The target is the C-CAP/cofactor C-like domain of zebrafish TBCC domain-containing protein 1: PPGSRLVLMSQVCKQTLAKDSEKLNDVNIKLHRCSEAFIYLLSPLWSVTLDKCRNSTLVLGPVRTSVHIQSCENVRVVCVAGRLTIGGSFNCTIHSLTPTRPLLLPGNASLTLGPFHTQYPTLEDHMASAGLAVVPNLWNQPLLFGV

Our starting design is a 94-residue minibinder: MRKFKNLEDFLEELLEVVKERIRRSPSGKGRISKKDFLKVAHDVGLAFERAFPDQEEDYINKFLHIVVWLNKQKKESMSLEEVEAFLKTLLPKR

Backbone model:
Amino acid sequence: PPGSRLVLMSQVCKQTLAKDSEKLNDVNIKLHRCSEAFIYLLSPLWSVTLDKCRNSTLVLGPVRTSVHIQSCENVRVVCVAGRLTIGGSFNCTIHSLTPTRPLLLPGNASLTLGPFHTQYPTLEDHMASAGLAVVPNLWNQPLLFGV
Amino acid sequence: MRKFKNLEDFLEELLEVVKERIRRSPSGKGRISKKDFLKVAHDVGLAFERAFPDQEEDYINKFLHIVVWLNKQKKESMSLEEVEAFLKTLLPKR
């Protein structure tokens, strides 16, 4: 069933991983302590958490529920997501399409938010699969909580 | 205009690197593996991104198209002709 599986990608270092496999459809992804990595997951996903990643680039297929970015440093993230939450992160750049206001928790510094800016052949179909077709983009309307 | 010129430069450089990789690998019999092509495409894309950081969108988009295309290839390697034909599809339409 959708959202029932977790794929943990821990300590991916100095690698480029590019996947668009249907095996990743509707899974929860946790990226933990990845460094100097380029990770491209071009499948429709259920949720994504980036925790303690640094010096890395992440490009995600549409995420049905949420993307959480926590305790990251010098990370570039590109995503379409139902919700976007960022906390405790330094020198990160996030380009997003999200129909909810990005939530900025305490501990962030030097964040750059920008609009979703990528295109690829399967994107539109995957956005529809994630329930994110034809939604407004609120990337530039962050909500500050506890800041 | 400058955007189109830079995209053609990226694709031309990528094709030249692929040609060189194939030439240096006689055992590859005129073909480049999916793994090698992905690495070459990523390395060339990063070089252009670093040289032209305000054009990041153009290079990342083309790399994502390459990822999708590679995942559709049934064989684990491609000929130069196949690579060249695909890269031409990435040129902007007039």

The site spans target strands carrying Thr16, Phe38, Tyr40 and Arg76, and a loop including His117 through Pro121. From its second helix, the binder hydrogen-bonds His42 to target Tyr40 and pairs Glu49 with target Arg76. Its third helix sets Leu64 among target Tyr40, Leu42, Val59, Thr118 and Tyr120, while binder Asn61 hydrogen-bonds to the loop's backbone.

Every structure and outcome here is computed, not measured. We compare each variant with the parent, the best design so far, and substitutions are always in the binder.

We look first at isoleucine in place of Leu46, tyrosine in place of Glu57, threonine in place of Asn61 and serine in place of Leu64. The predicted call is little change in binding. Of leucine's partners, the small serine keeps only target Tyr120. The new tyrosine and threonine hydrogen-bond to the target loop, which may compensate. We keep the parent.

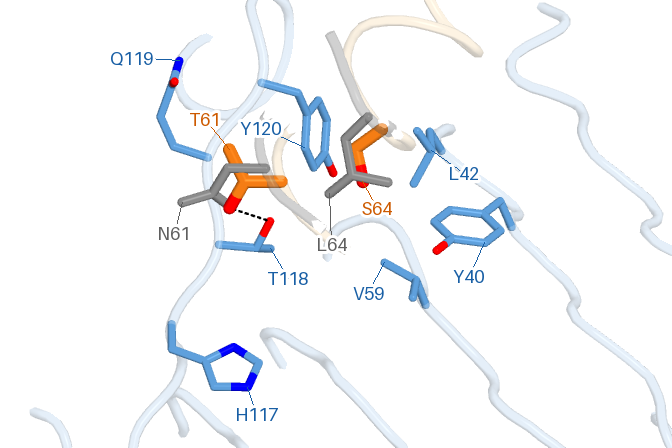
Serine at 64 and threonine at 61 near target Thr118 and Tyr120, with old side chains gray, new ones orange and target residues blue. Only one of the repeated predictions is pictured each time, with dashes for its possible hydrogen bonds; the text goes by what most predictions agree on, which may be fewer bonds.

With aspartate in place of Glu49, threonine in place of both Glu57 and Asn61, and methionine in place of Leu64, predicted affinity is severely compromised. The original residues touch target Arg76, Tyr40 and the loop. The variant cannot be placed reliably, so its contacts offer no explanation.

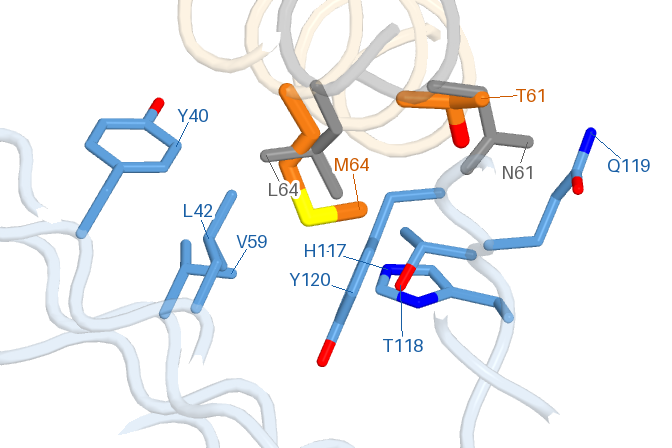
Methionine at 64 and threonine at 61, with target Tyr40, Thr118 and Tyr120.

If we put asparagine in place of Glu57, leucine in place of Asn61, serine in place of Phe63 and tryptophan in place of Val68, the parent is expected to bind far better. Leucine's side chain cannot keep the hydrogen bond to target Gln119, and target Tyr40 loses its packing with binder residues 42 and 63. New hydrogen bonds from the asparagine and serine apparently fall short.

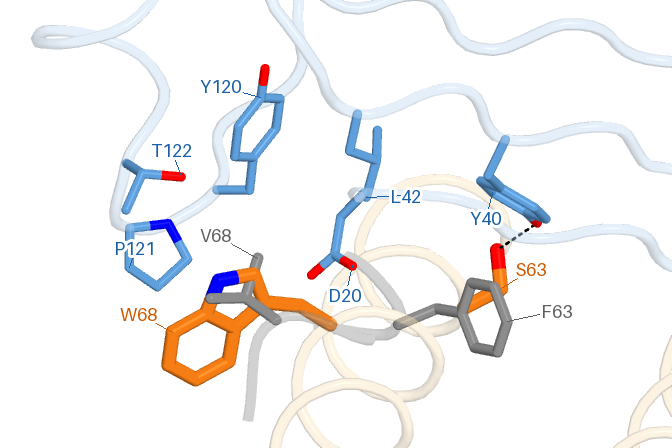
Tryptophan at 68 and serine at 63, with target Tyr40, Tyr120 and Pro121.

Once we have glutamine in place of Glu49, aspartate in place of Phe63, isoleucine in place of Val68 and serine in place of Lys93, predicted affinity is lower. Neutral glutamine contacts target Phe38 and Thr57 but gives up the salt bridge to Arg76. The pose shifts, and binder His42 leaves target Tyr40. Any of these may contribute.

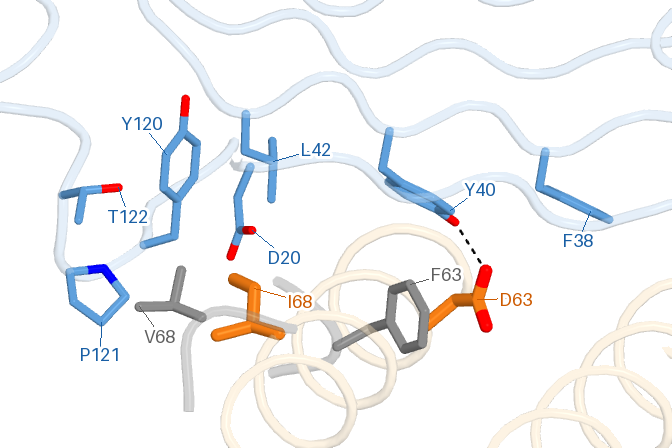
Isoleucine at 68 and aspartate at 63, with target Tyr40, Leu42 and Tyr120.

Now take serine in place of Phe63, isoleucine in place of Val68 and proline in place of Asn71. The prediction is about the same binding. Serine trades packing for a hydrogen bond to target Tyr40, isoleucine exchanges target Pro121 for Leu42, and proline loses target Asp20. These changes seem to balance, and the parent stays.

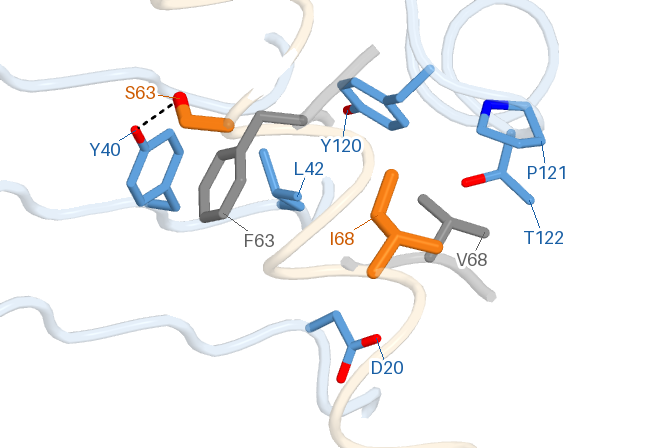
Isoleucine at 68 and serine at 63, with target Tyr40, Leu42 and Tyr120.

For tryptophan in place of His42, lysine in place of Glu49, and tyrosine in place of both Glu57 and Val68, modelled affinity is badly compromised. No trustworthy pose emerges. Putting a positive charge where glutamate pairs with target Arg76 is plausibly costly, though the added rings could also matter.

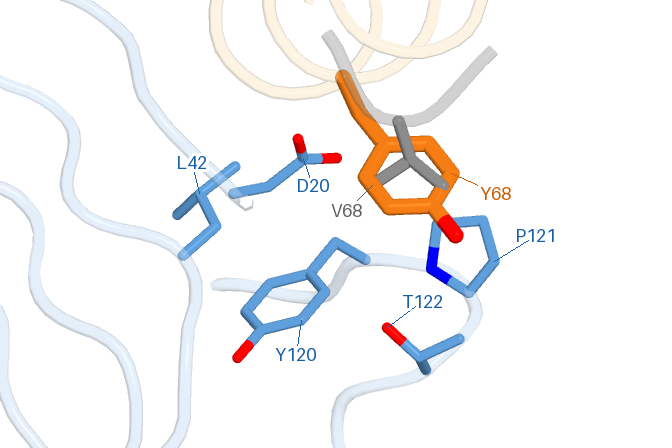
Tyrosine at 68, with target Leu42, Tyr120 and Pro121.

If we use aspartate in place of Glu49, alanine in place of Leu64, isoleucine in place of Val68 and glutamine in place of Asn71, the parent is roughly matched in predicted binding, and is retained. The shorter acid still pairs with target Arg76. Alanine loses target Leu42, among others, but isoleucine picks it up, perhaps compensating. Glutamine bonds to the backbone of target Lys19 instead of to Asp20.

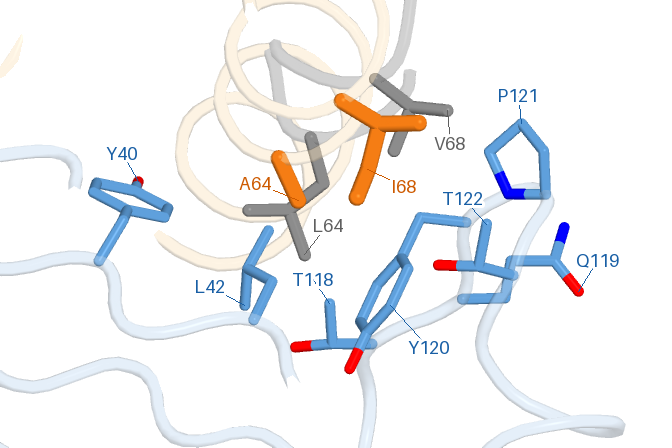
Alanine at 64 and isoleucine at 68, with target Tyr40, Leu42 and Tyr120.

Once alanine stands in place of Asn61, with nothing else changed, computed affinity is lower. Asparagine rests on target Thr118 and hydrogen-bonds to the backbone of Gln119, whereas alanine only grazes Gln119. The likely cost is losing this hold on the loop with nothing in return.

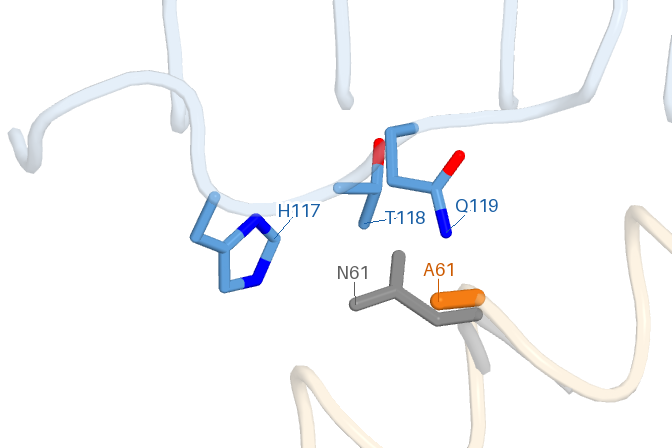
Alanine at 61, with target His117, Thr118 and Gln119.

Next come methionine in place of Phe63, phenylalanine in place of Leu64 and glutamate in place of Val68. The predicted call is much weaker binding. The original residues cover target Tyr40, Tyr120 and Pro121. Extra bulk and charge may suit that largely nonpolar patch poorly, but we have no dependable pose to check.

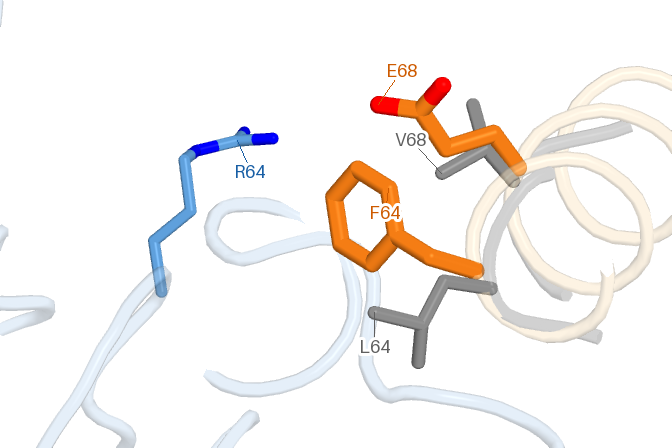
Phenylalanine at 64 and glutamate at 68, with target Arg64 and the parent overlaid on the variant's pose.

With tryptophan in place of each of Leu46, Ile60 and Leu64, and methionine in place of His65, expected affinity is heavily compromised. The parent's side chains lie against target Phe38, Thr118 and Tyr120, while the variant's placement is uncertain. Crowding by the large rings is a reasonable guess.

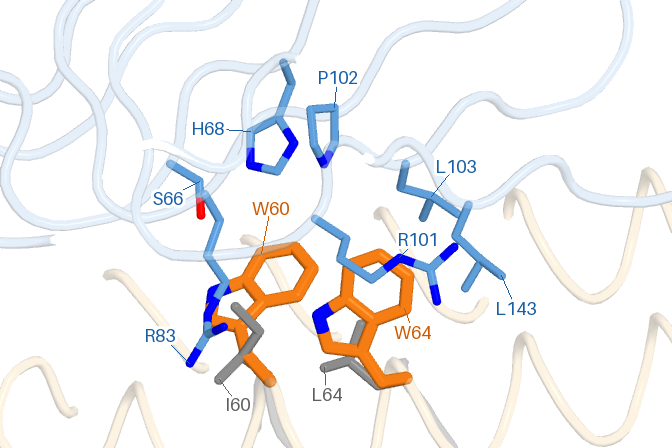
Tryptophans at 60 and 64, with target His68, Arg83 and Arg101 and the parent overlaid on the variant's pose.

If glycine goes in place of Asn61, the parent is predicted to be outperformed as a binder. The side-chain bond to target Gln119 disappears, but glycine's backbone hydrogen-bonds to target Thr118, as does binder Asp58. Having no side chain may permit a fit that alanine does not, apparently outweighing losses such as binder Glu56's salt bridge to target Arg76. This variant becomes the parent.

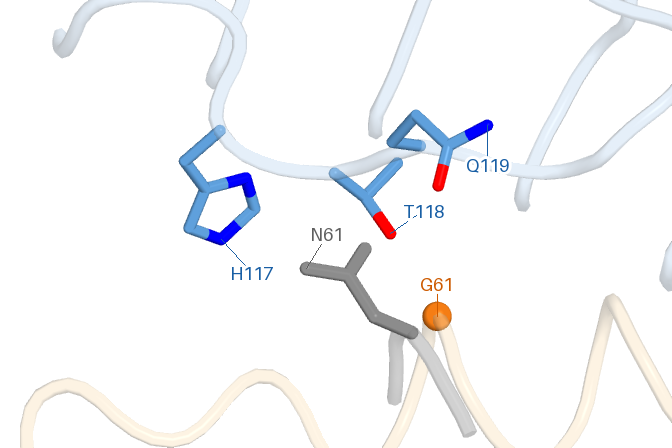
Glycine at 61, with target His117, Thr118 and Gln119.

Once we put alanine in place of Glu56, arginine in place of Tyr59 and asparagine in place of Gly61, predicted affinity is higher. Where tyrosine has no stable contact, arginine hydrogen-bonds to target Tyr40, despite the like charge of target Arg76 nearby. Alanine just brushes Arg76, and asparagine recovers its bond to target Gln119. We cannot separate their contributions, and all three carry forward.

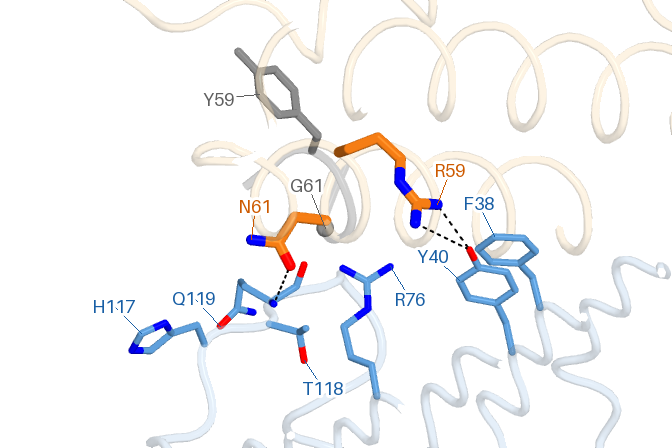
Asparagine at 61 and arginine at 59, with target Tyr40, Arg76 and Gln119.

Consider serine in place of Gly28, alanine in place of Leu64 and isoleucine in place of Met78. The prediction is reduced binding. Only position 64 touches the target, where alanine keeps Tyr40 and Tyr120 but loses Leu42, Val59 and Thr118. Alanine is tolerated in an earlier combination, so lost packing alone is a doubtful explanation.

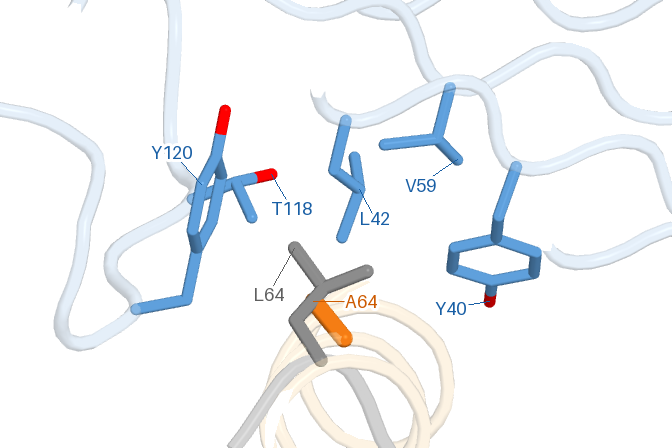
Alanine at 64, with target Tyr40, Leu42, Val59 and Tyr120.

For alanine in place of Val17, lysine in place of Asp58, alanine in place of Leu64 and isoleucine in place of Met78, predicted affinity is improved. Position 64 now touches only target Tyr120, and the others make no lasting target contact. The previous variant shares the substitutions at 64 and 78, so the difference lies with binder positions 17, 28 or 58, for reasons the contacts don't reveal. We adopt all four substitutions.

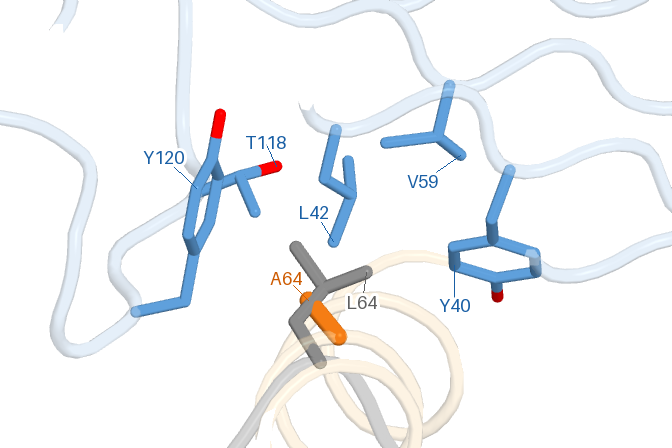
Alanine at 64, with target Tyr40, Thr118 and Tyr120.

If we try phenylalanine in place of Gly45, threonine in place of Asn61, valine in place of Phe63 and isoleucine in place of Val67, the parent is about matched in modelled binding. The new ring lies against target Thr16 and Phe38, perhaps offsetting the loop hydrogen bonds lost at position 61. Valine loses target Thr16, isoleucine keeps the same partners, and the parent stays.

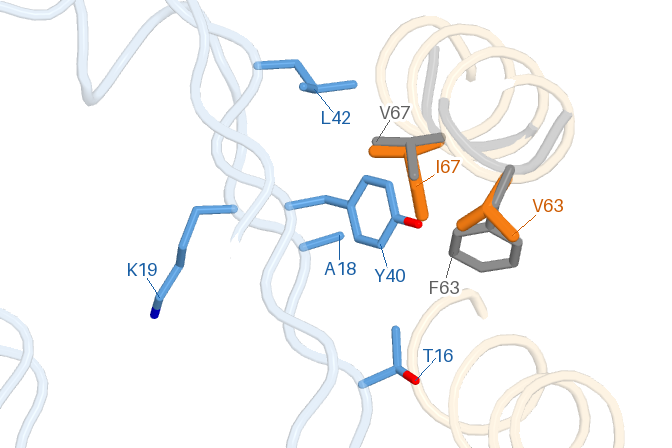
Isoleucine at 67 and valine at 63, with target Thr16, Ala18 and Tyr40.

Once we have phenylalanine in place of Leu7 and leucine in place of both Arg59 and Ala64, expected affinity is lower. Position 7 remains off the interface. Leucine at 64 regains target Tyr40 and Leu42, but leucine at 59 loses arginine's contact with target Phe38. That loss may matter, though it is not tested alone.

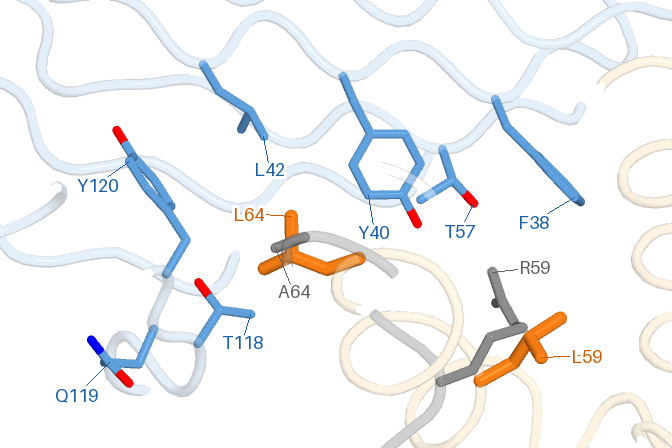
Leucines at 64 and 59, with target Phe38, Tyr40 and Tyr120.

The best design therefore carries Ala17, Ala56, Lys58, Arg59, Ala64 and Ile78, with Asn61 restored. Its interface is confidently modelled, and it is predicted to bind far better than the start: MRKFKNLEDFLEELLEAVKERIRRSPSGKGRISKKDFLKVAHDVGLAFERAFPDQAEKRINKFAHIVVWLNKQKKESISLEEVEAFLKTLLPKR

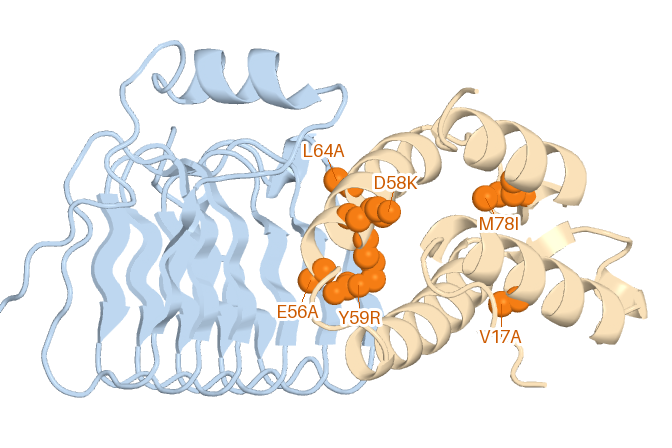
The final complex, with the target pale blue, the binder pale orange and side chains that differ from the start as orange spheres.

So what does this target want? The predictions favor a binder helix with a nonpolar face, here Ile60, Phe63, Ala64, Val67 and Val68, covering the surface around target Tyr40, Leu42, Val59 and Tyr120. Position 64 can be leucine or alanine, depending on the rest of the sequence. From the neighboring helix, they favor an acid at 49 facing target Arg76, and retain His42 against target Thr16 and Phe38. Binder Arg59 also rests on Phe38, though its benefit is seen only in combination.

They also favor hydrogen bonds to the target loop, through asparagine or a glycine backbone at 61, where alanine does worse. Combinations that remove the negative charge at 49, or put aromatic rings at 64 or 68, consistently fare worse and are best avoided, even though no single substitution in them can take the blame.